# An antibody Fv against 6-carboxy-5,6,7,8-tetrahydropterin synthase

Target, the enzyme from Pseudomonadota: MEIFVKFDFAASRRLTKLPEAHPCSRVHGHTFEVQITLVGEVDPSTGFMVDFSFVEQKLDDVKAVVDHRYLNDINGLENPTTEILAQWLWQYLSRDLSTLTTISVQEHYSRGVTYRGD

Starting heavy-chain and light-chain variable domains: VH: QVQLQQSGAELARPGASVKLSCKATGYSFKGMVIQWVKQRPGQGMEWIGAIVAGYGVTRYTQKFKGKATLTADKSSSTAFMQLRSLASEDSAVYYCARPPSEYSPNDFAYWGQGTTLTVSS VL: QAVVTQESALTTSPGETVTLTCRSSTGAVTEIIYTNWVQEKPDHLFTGLIGGTSNRFPGVPARFSGSLIGDKAALTITGAQTEDEAIYFCALMFNQKWVFGGGTKLTVL

Predicted starting complex, target first:
Amino acid sequence: MEIFVKFDFAASRRLTKLPEAHPCSRVHGHTFEVQITLVGEVDPSTGFMVDFSFVEQKLDDVKAVVDHRYLNDINGLENPTTEILAQWLWQYLSRDLSTLTTISVQEHYSRGVTYRGD
Amino acid sequence: QVQLQQSGAELARPGASVKLSCKATGYSFKGMVIQWVKQRPGQGMEWIGAIVAGYGVTRYTQKFKGKATLTADKSSSTAFMQLRSLASEDSAVYYCARPPSEYSPNDFAYWGQGTTLTVSS
Amino acid sequence: QAVVTQESALTTSPGETVTLTCRSSTGAVTEIIYTNWVQEKPDHLFTGLIGGTSNRFPGVPARFSGSLIGDKAALTITGAQTEDEAIYFCALMFNQKWVFGGGTKLTVL
Repeated sequence: MEIFVKFDFAASRRLTKLPEAHPCSRVHGHTFEVQITLVGEVDPSTGFMVDFSFVEQKLDDVKAVVDHRYLNDINGLENPTTEILAQWLWQYLSRDLSTLTTISVQEHYSRGVTYRGD
Repeated sequence: QVQLQQSGAELARPGASVKLSCKATGYSFKGMVIQWVKQRPGQGMEWIGAIVAGYGVTRYTQKFKGKATLTADKSSSTAFMQLRSLASEDSAVYYCARPPSEYSPNDFAYWGQGTTLTVSS
Repeated sequence: QAVVTQESALTTSPGETVTLTCRSSTGAVTEIIYTNWVQEKPDHLFTGLIGGTSNRFPGVPARFSGSLIGDKAALTITGAQTEDEAIYFCALMFNQKWVFGGGTKLTVL
């Protein structure tokens, strides 16, 4: 069985590997929507697969690091493309979410990045 | 005290398979990551892989994909590692380890006593 | 694949403070690179000490502490004791996979 949990955060960034003429080379802001997918089995004694309160606490922990921040000031996000941000979030959450299978990050409703830990 | 009890020493021929066990006593197995580590003299410690007990999720170092298979039996609180196509380089001591709790699931807090595997022609 | 490097051997004396380090070939060890410190005493007696940067496991003496120093993970033993003579391994987690260092043999004279 797979479950998903979502959170969002707002942050500013600049993409440091682009030419100065490119708009994303300047500081700009996004609301990033993040979805994680966990895998597991339903516990027959409770009827639940996972404690959502535990998962949500770990999402709140990473949100406290990135929300309302300038991403480029965060170690590992010095060039914070959406691809690098997805990998960074994966590394952070994998410490506590042992069944994490997929992370998706959207900077826009029509496009995003999906990372599976490869 | 929490204990991980590993199966006894194994002697095997090249090409054979072996199944090593790691039994947790005195606690619940569910939600915990059981780690497997290989130690050879002069080669240091190699992480083989892990299984999330109760969920069946496995992870392996690339070197051990196809070599090792991790399983767990919830009812006996036992994790297993099967090694196939044994060769001389598979001779080592193999350890299992578990975290202190399900809330810190990836740690190597408690270790089994090790299982010595000898592969000889 | 990442290479994790530790001092091969260090010597200290009872009561002294000693620091063991753990370096990654991939770059600086930061708080998002999850770390474990493990002690091996004679006859294959393994005990976990520290998880993450600084979290001591239950029952581990307070003289053991973990930190980040410069680009490295560090294990500090404040007031070393003779029973601390052991081999100390660090392990770093990259993308849900672990790499162990070669281990540091600590001698307490």

The site centres on a target helix bearing W88, W90, Q91, S94, R95 and D96, and extends to the following loop at S98 and T99 and a strand at G40. The light chain lies mainly along the helix, while the heavy chain covers the helix end, loop and strand. Numbering is sequential along each chain. All structures and binding effects here are computed, not measured.

## Heavy-chain V to T at position 33 and Y to R at position 55

This pair of changes ranks lower than the starting design, which remains the working design. Heavy-chain V33 only grazes target S98, whereas Y55, in CDR-H2, rests against target G40 and T99. The variant has no reliable modelled pose, and the two changes cannot be judged separately.

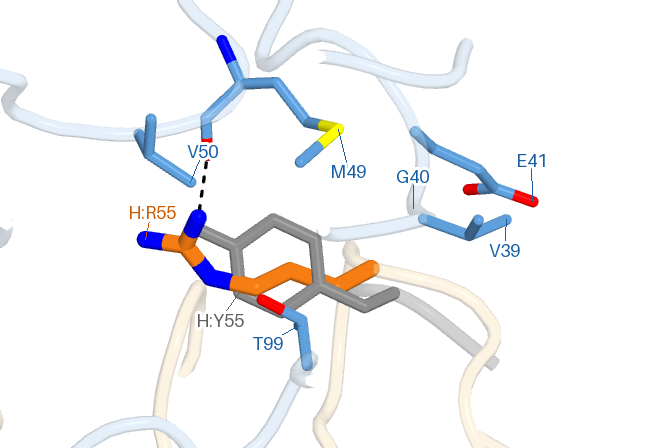
Heavy-chain Y to R at position 55, with the old side chain gray, the new one orange, and target residues including G40 and T99 blue. Only one of the repeated predictions is pictured each time, with dashes for its possible hydrogen bonds; the text counts only contacts that most of the models share.

## Heavy-chain Y to L at position 55

Leucine is predicted to bind worse and is not kept. No dependable pose emerges, but hydrophobicity alone seems insufficient here. A branched side chain may cover target G40 and T99 less well than a flat ring.

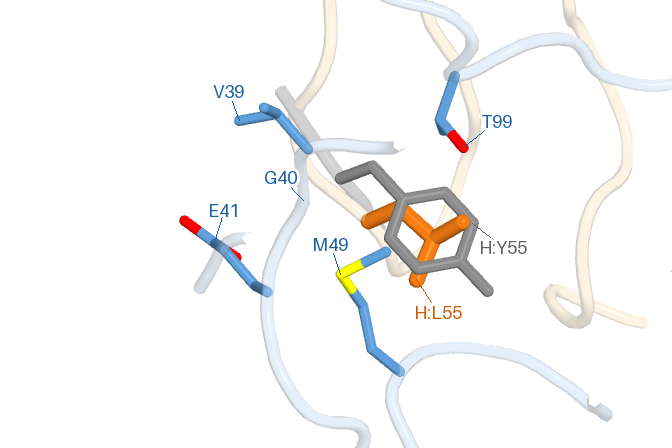
Heavy-chain Y to L at position 55, near target V39, G40 and T99.

## Heavy-chain Y to T at position 55 and light-chain Y to D at position 34

The predicted effect is negative, and both tyrosines stay. The changes remove one ring from target G40 and T99 and another from target R95. Aspartate could in principle pair with that arginine, but the uncertain pose cannot show this, and either change could be responsible.

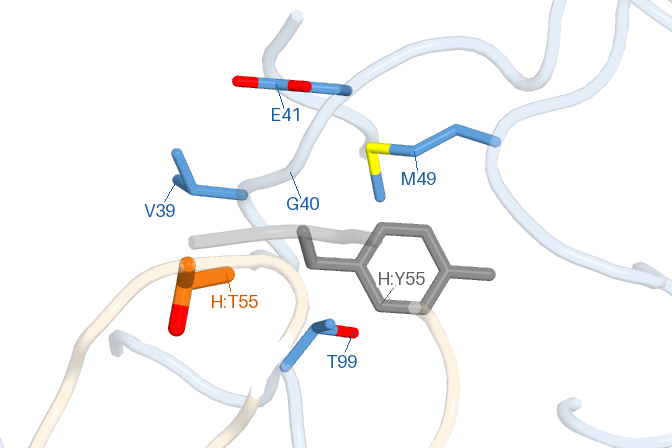
Heavy-chain Y to T at position 55, beside target G40, E41 and T99.

## Light-chain E to W at position 31

Tryptophan is predicted to be deleterious and is dropped. Light-chain E31, in CDR-L1, hydrogen-bonds to target R95 through its backbone, a bond that need not depend on the side chain. With no trustworthy pose for the variant, the contacts leave the result unexplained.

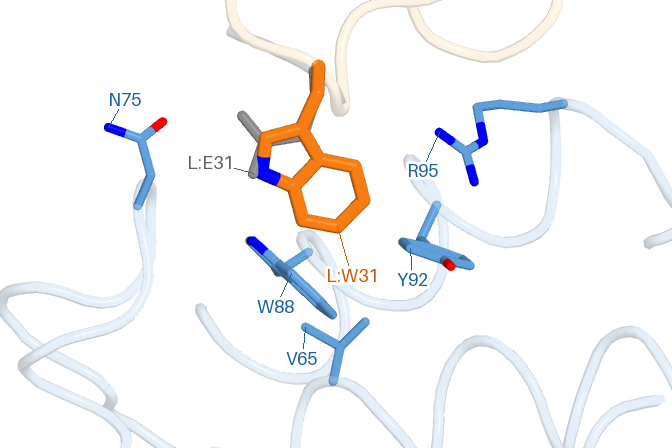
Light-chain E to W at position 31, with target W88, Y92 and R95.

## Light-chain T to L at position 30 and N to M at position 95

This design ranks far higher and becomes the working design. In CDR-L1, leucine settles against target N75, which threonine only brushes. In CDR-L3, asparagine hydrogen-bonds to target W90, Q91 and G117. Methionine gives up G117 and lies against Q87, W90 and Q91, with backbone hydrogen bonds to the latter two. Its flexible, nonpolar side chain plausibly suits this helix face.

Elsewhere, heavy-chain K30 gains a salt bridge to target E41 and heavy-chain Y55 reaches target V39. Light-chain Q96 gains a bond to the backbone of target S94, while light-chain M93 loses its packing there. This comparison cannot divide the credit between the changes.

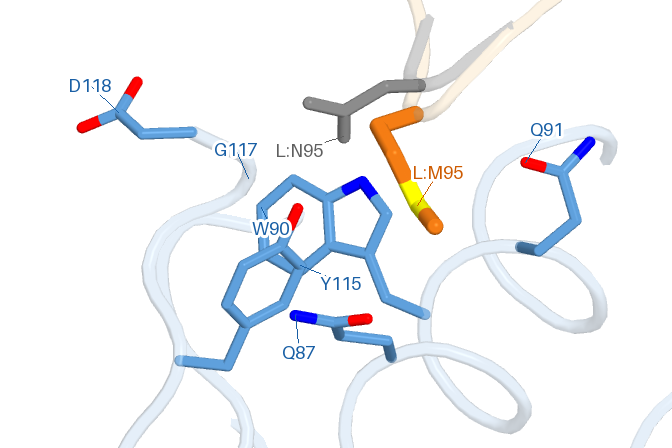
Light-chain N to M at position 95, among target Q87, W90, Q91 and G117.

## Heavy-chain G to H at position 31 and V to Y at position 52

Together these are predicted to bind far worse, and neither is retained. Heavy-chain G31 lies at the fringe of target S98, and V52 fits against target S98 and T99. Larger side chains may crowd this loop, though no clear pose confirms it or singles out either change.

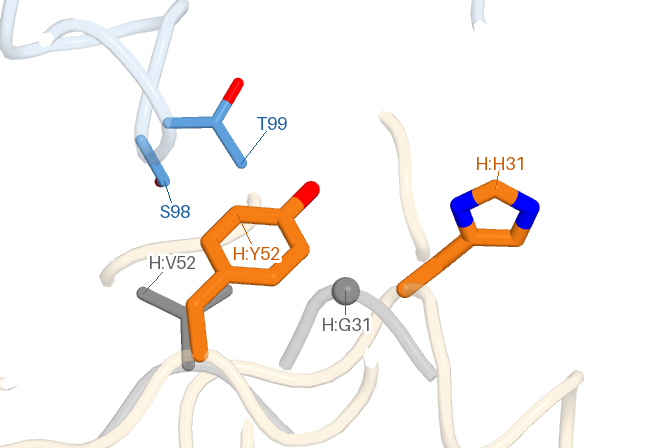
Heavy-chain V to Y at position 52 and G to H at position 31, by target S98 and T99.

## Heavy-chain R to W at position 59

The predicted effect is strongly negative, so arginine stays. From CDR-H2, it hydrogen-bonds to the backbone of target S98 and L100. The variant cannot be placed reliably, but tryptophan probably lacks the reach and multiple donors needed to bridge those carbonyls.

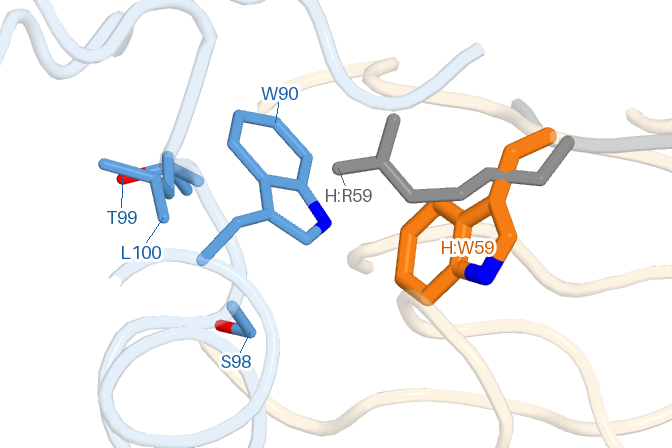
Heavy-chain R to W at position 59, facing target S98, T99 and L100.

## Heavy-chain R to V at position 59 and light-chain F to L at position 94

This combination ranks far lower and is discarded. Valine's side chain cannot replace the arginine's bonds to target S98 and L100, while light-chain F94 has only a glancing contact with target Q91. Losing arginine is a plausible cause, but the pose is unresolved and leucine may contribute.

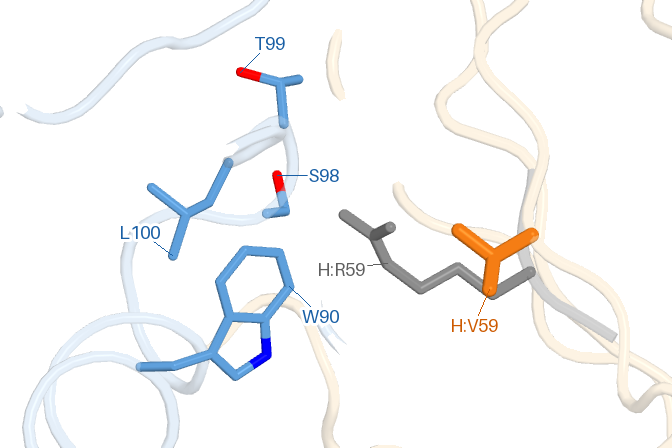
Heavy-chain R to V at position 59, laid onto the earlier design's pose near target S98 and L100.

## Heavy-chain P to R at position 105

Arginine is predicted to be strongly deleterious, and proline remains. This CDR-H3 proline nestles against target D96 and S98. Despite the nearby acid, arginine yields no credible pose, perhaps because the loop needs proline's compactness or rigidity.

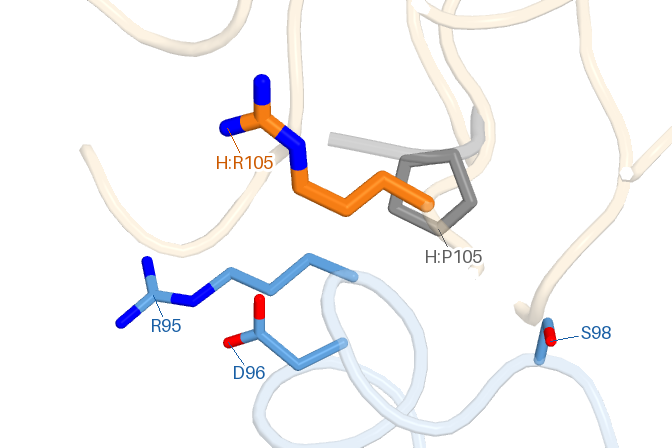
Heavy-chain P to R at position 105, next to target R95, D96 and S98.

## Light-chain Q to S at position 96

Serine is predicted to be beneficial and joins the working design. Glutamine leans on target S94 and bonds to the backbone of S94 and L97. Serine instead hydrogen-bonds to target W90 and S94 and sits against W90. A short hydroxyl side chain appears to fit these polar groups better.

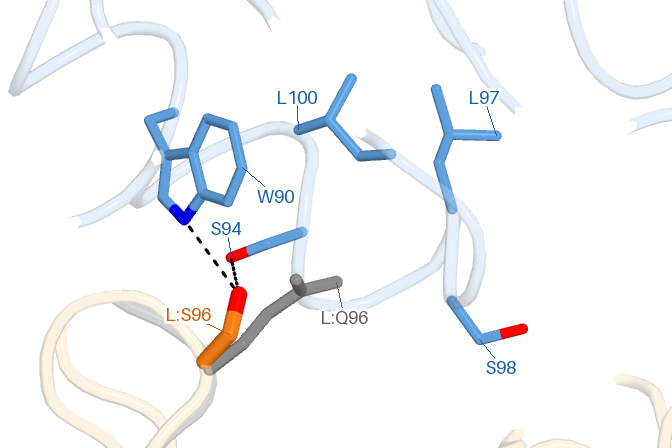
Light-chain Q to S at position 96, with target W90, S94 and L97.

## Heavy-chain Y to F at position 55

The change is predicted to be neutral, so the working design keeps tyrosine. Phenylalanine preserves the packing against target V39, G40 and T99 and also touches E41. The hydroxyl therefore seems dispensable.

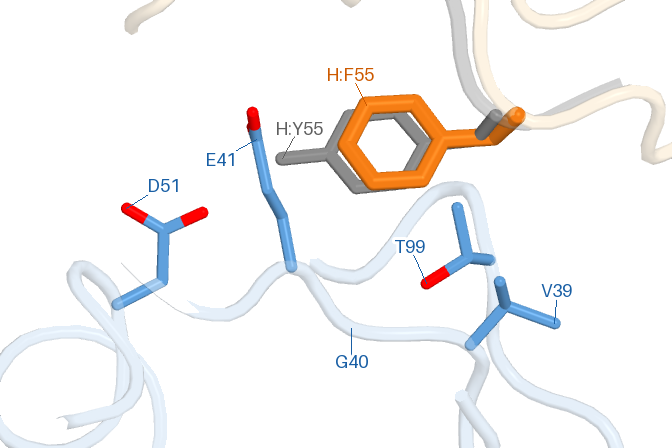
Heavy-chain Y to F at position 55, over target V39, G40, E41 and T99.

## Heavy-chain Y to R at position 55

Made alone in the current working design, this change ranks lower and is set aside. Arginine keeps target T99 but loses V39 and G40, and the salt bridge from heavy-chain K30 to target E41 disappears. Taken with the other substitutions here, this suggests a preference for an aromatic ring, which can lie close over a glycine.

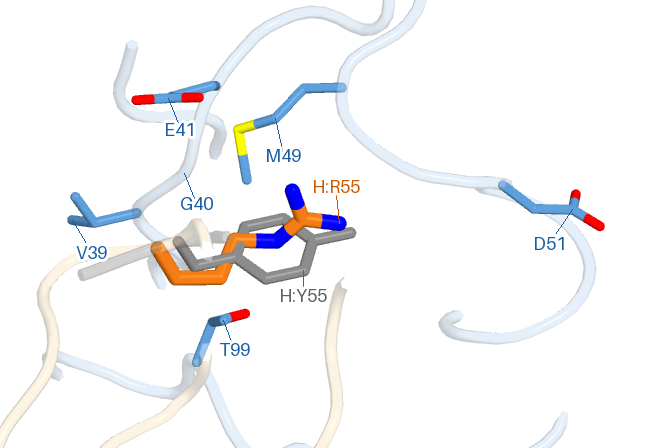
Heavy-chain Y to R at position 55, alongside target V39, G40, E41 and T99.

## Heavy-chain N to Q at position 106

Glutamine is predicted to bind better and is carried forward. In CDR-H3, asparagine hydrogen-bonds to the backbone of target S94 and R95. Glutamine retains the S94 bond and trades the other for packing against R95. Its extra methylene may add useful surface while leaving the amide within reach of the helix end.

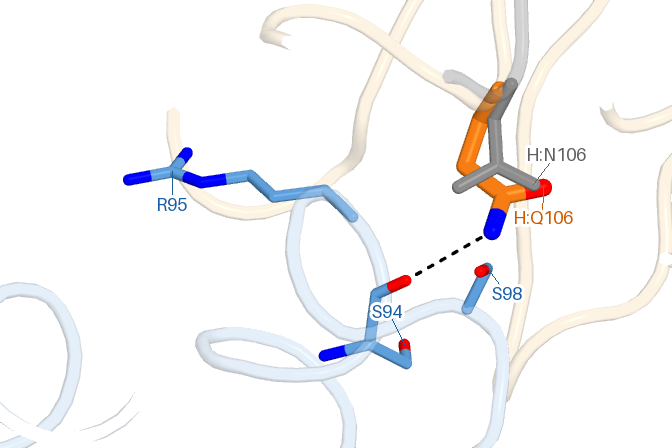
Heavy-chain N to Q at position 106, near target S94, R95 and S98.

## Light-chain M to N at position 95

Restoring asparagine has a negative predicted effect, so methionine stays. Methionine here packs against target Q87, W90, Q91 and Y115. Asparagine keeps the backbone bond to Q91 and hydrogen-bonds to Y115, but loses that packing. This isolates a benefit from methionine, whereas light-chain L30 is never tested alone.

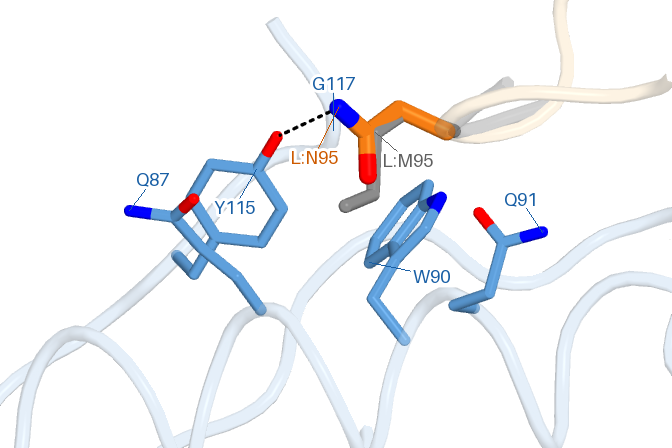
Light-chain M to N at position 95, among target Q87, W90, Q91 and Y115.

## The resulting design

The best design overall carries light-chain L30, M95 and S96 and heavy-chain Q106. It ranks far higher than the start, and its interface is predicted with confidence.

Its sequence: VH: QVQLQQSGAELARPGASVKLSCKATGYSFKGMVIQWVKQRPGQGMEWIGAIVAGYGVTRYTQKFKGKATLTADKSSSTAFMQLRSLASEDSAVYYCARPPSEYSPQDFAYWGQGTTLTVSS VL: QAVVTQESALTTSPGETVTLTCRSSTGAVLEIIYTNWVQEKPDHLFTGLIGGTSNRFPGVPARFSGSLIGDKAALTITGAQTEDEAIYFCALMFMSKWVFGGGTKLTVL

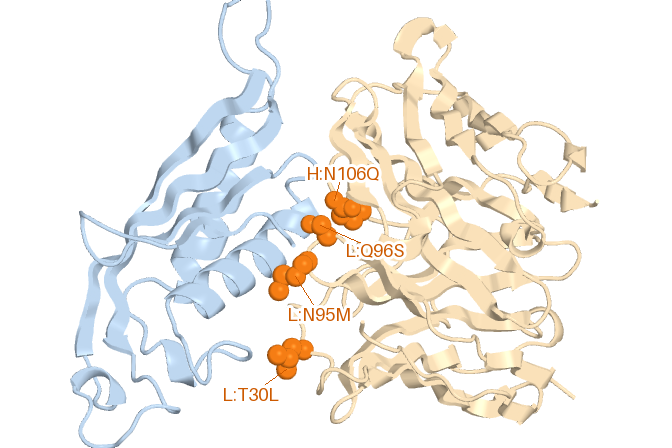
The whole final complex, with the target pale blue, the binder pale orange and the side chains that differ from the start as orange spheres.

## What the target asks of a binder

Along the target helix, the predictions favor nonpolar packing beside well-placed hydrogen bonds: methionine at light-chain 95 against W90 and its neighbours, a small hydroxyl at light-chain 96 for W90 and S94, and glutamine at heavy-chain 106 for S94 and R95. Light-chain L30, I32, Y34 and M93 add packing, though their individual worth is untested.

At the target loop and strand, the predictions favor tyrosine or phenylalanine at heavy-chain 55 over V39, G40 and T99, arginine at heavy-chain 59 for the S98 and L100 backbone, and proline at heavy-chain 105 against D96.

They argue against nonaromatic residues at heavy-chain 55, tryptophan at heavy-chain 59 or light-chain 31, arginine at heavy-chain 105, and enlarging heavy-chain 31 and 52 together. At both light-chain 95 and heavy-chain 106, they favor closer packing even at the cost of a hydrogen bond.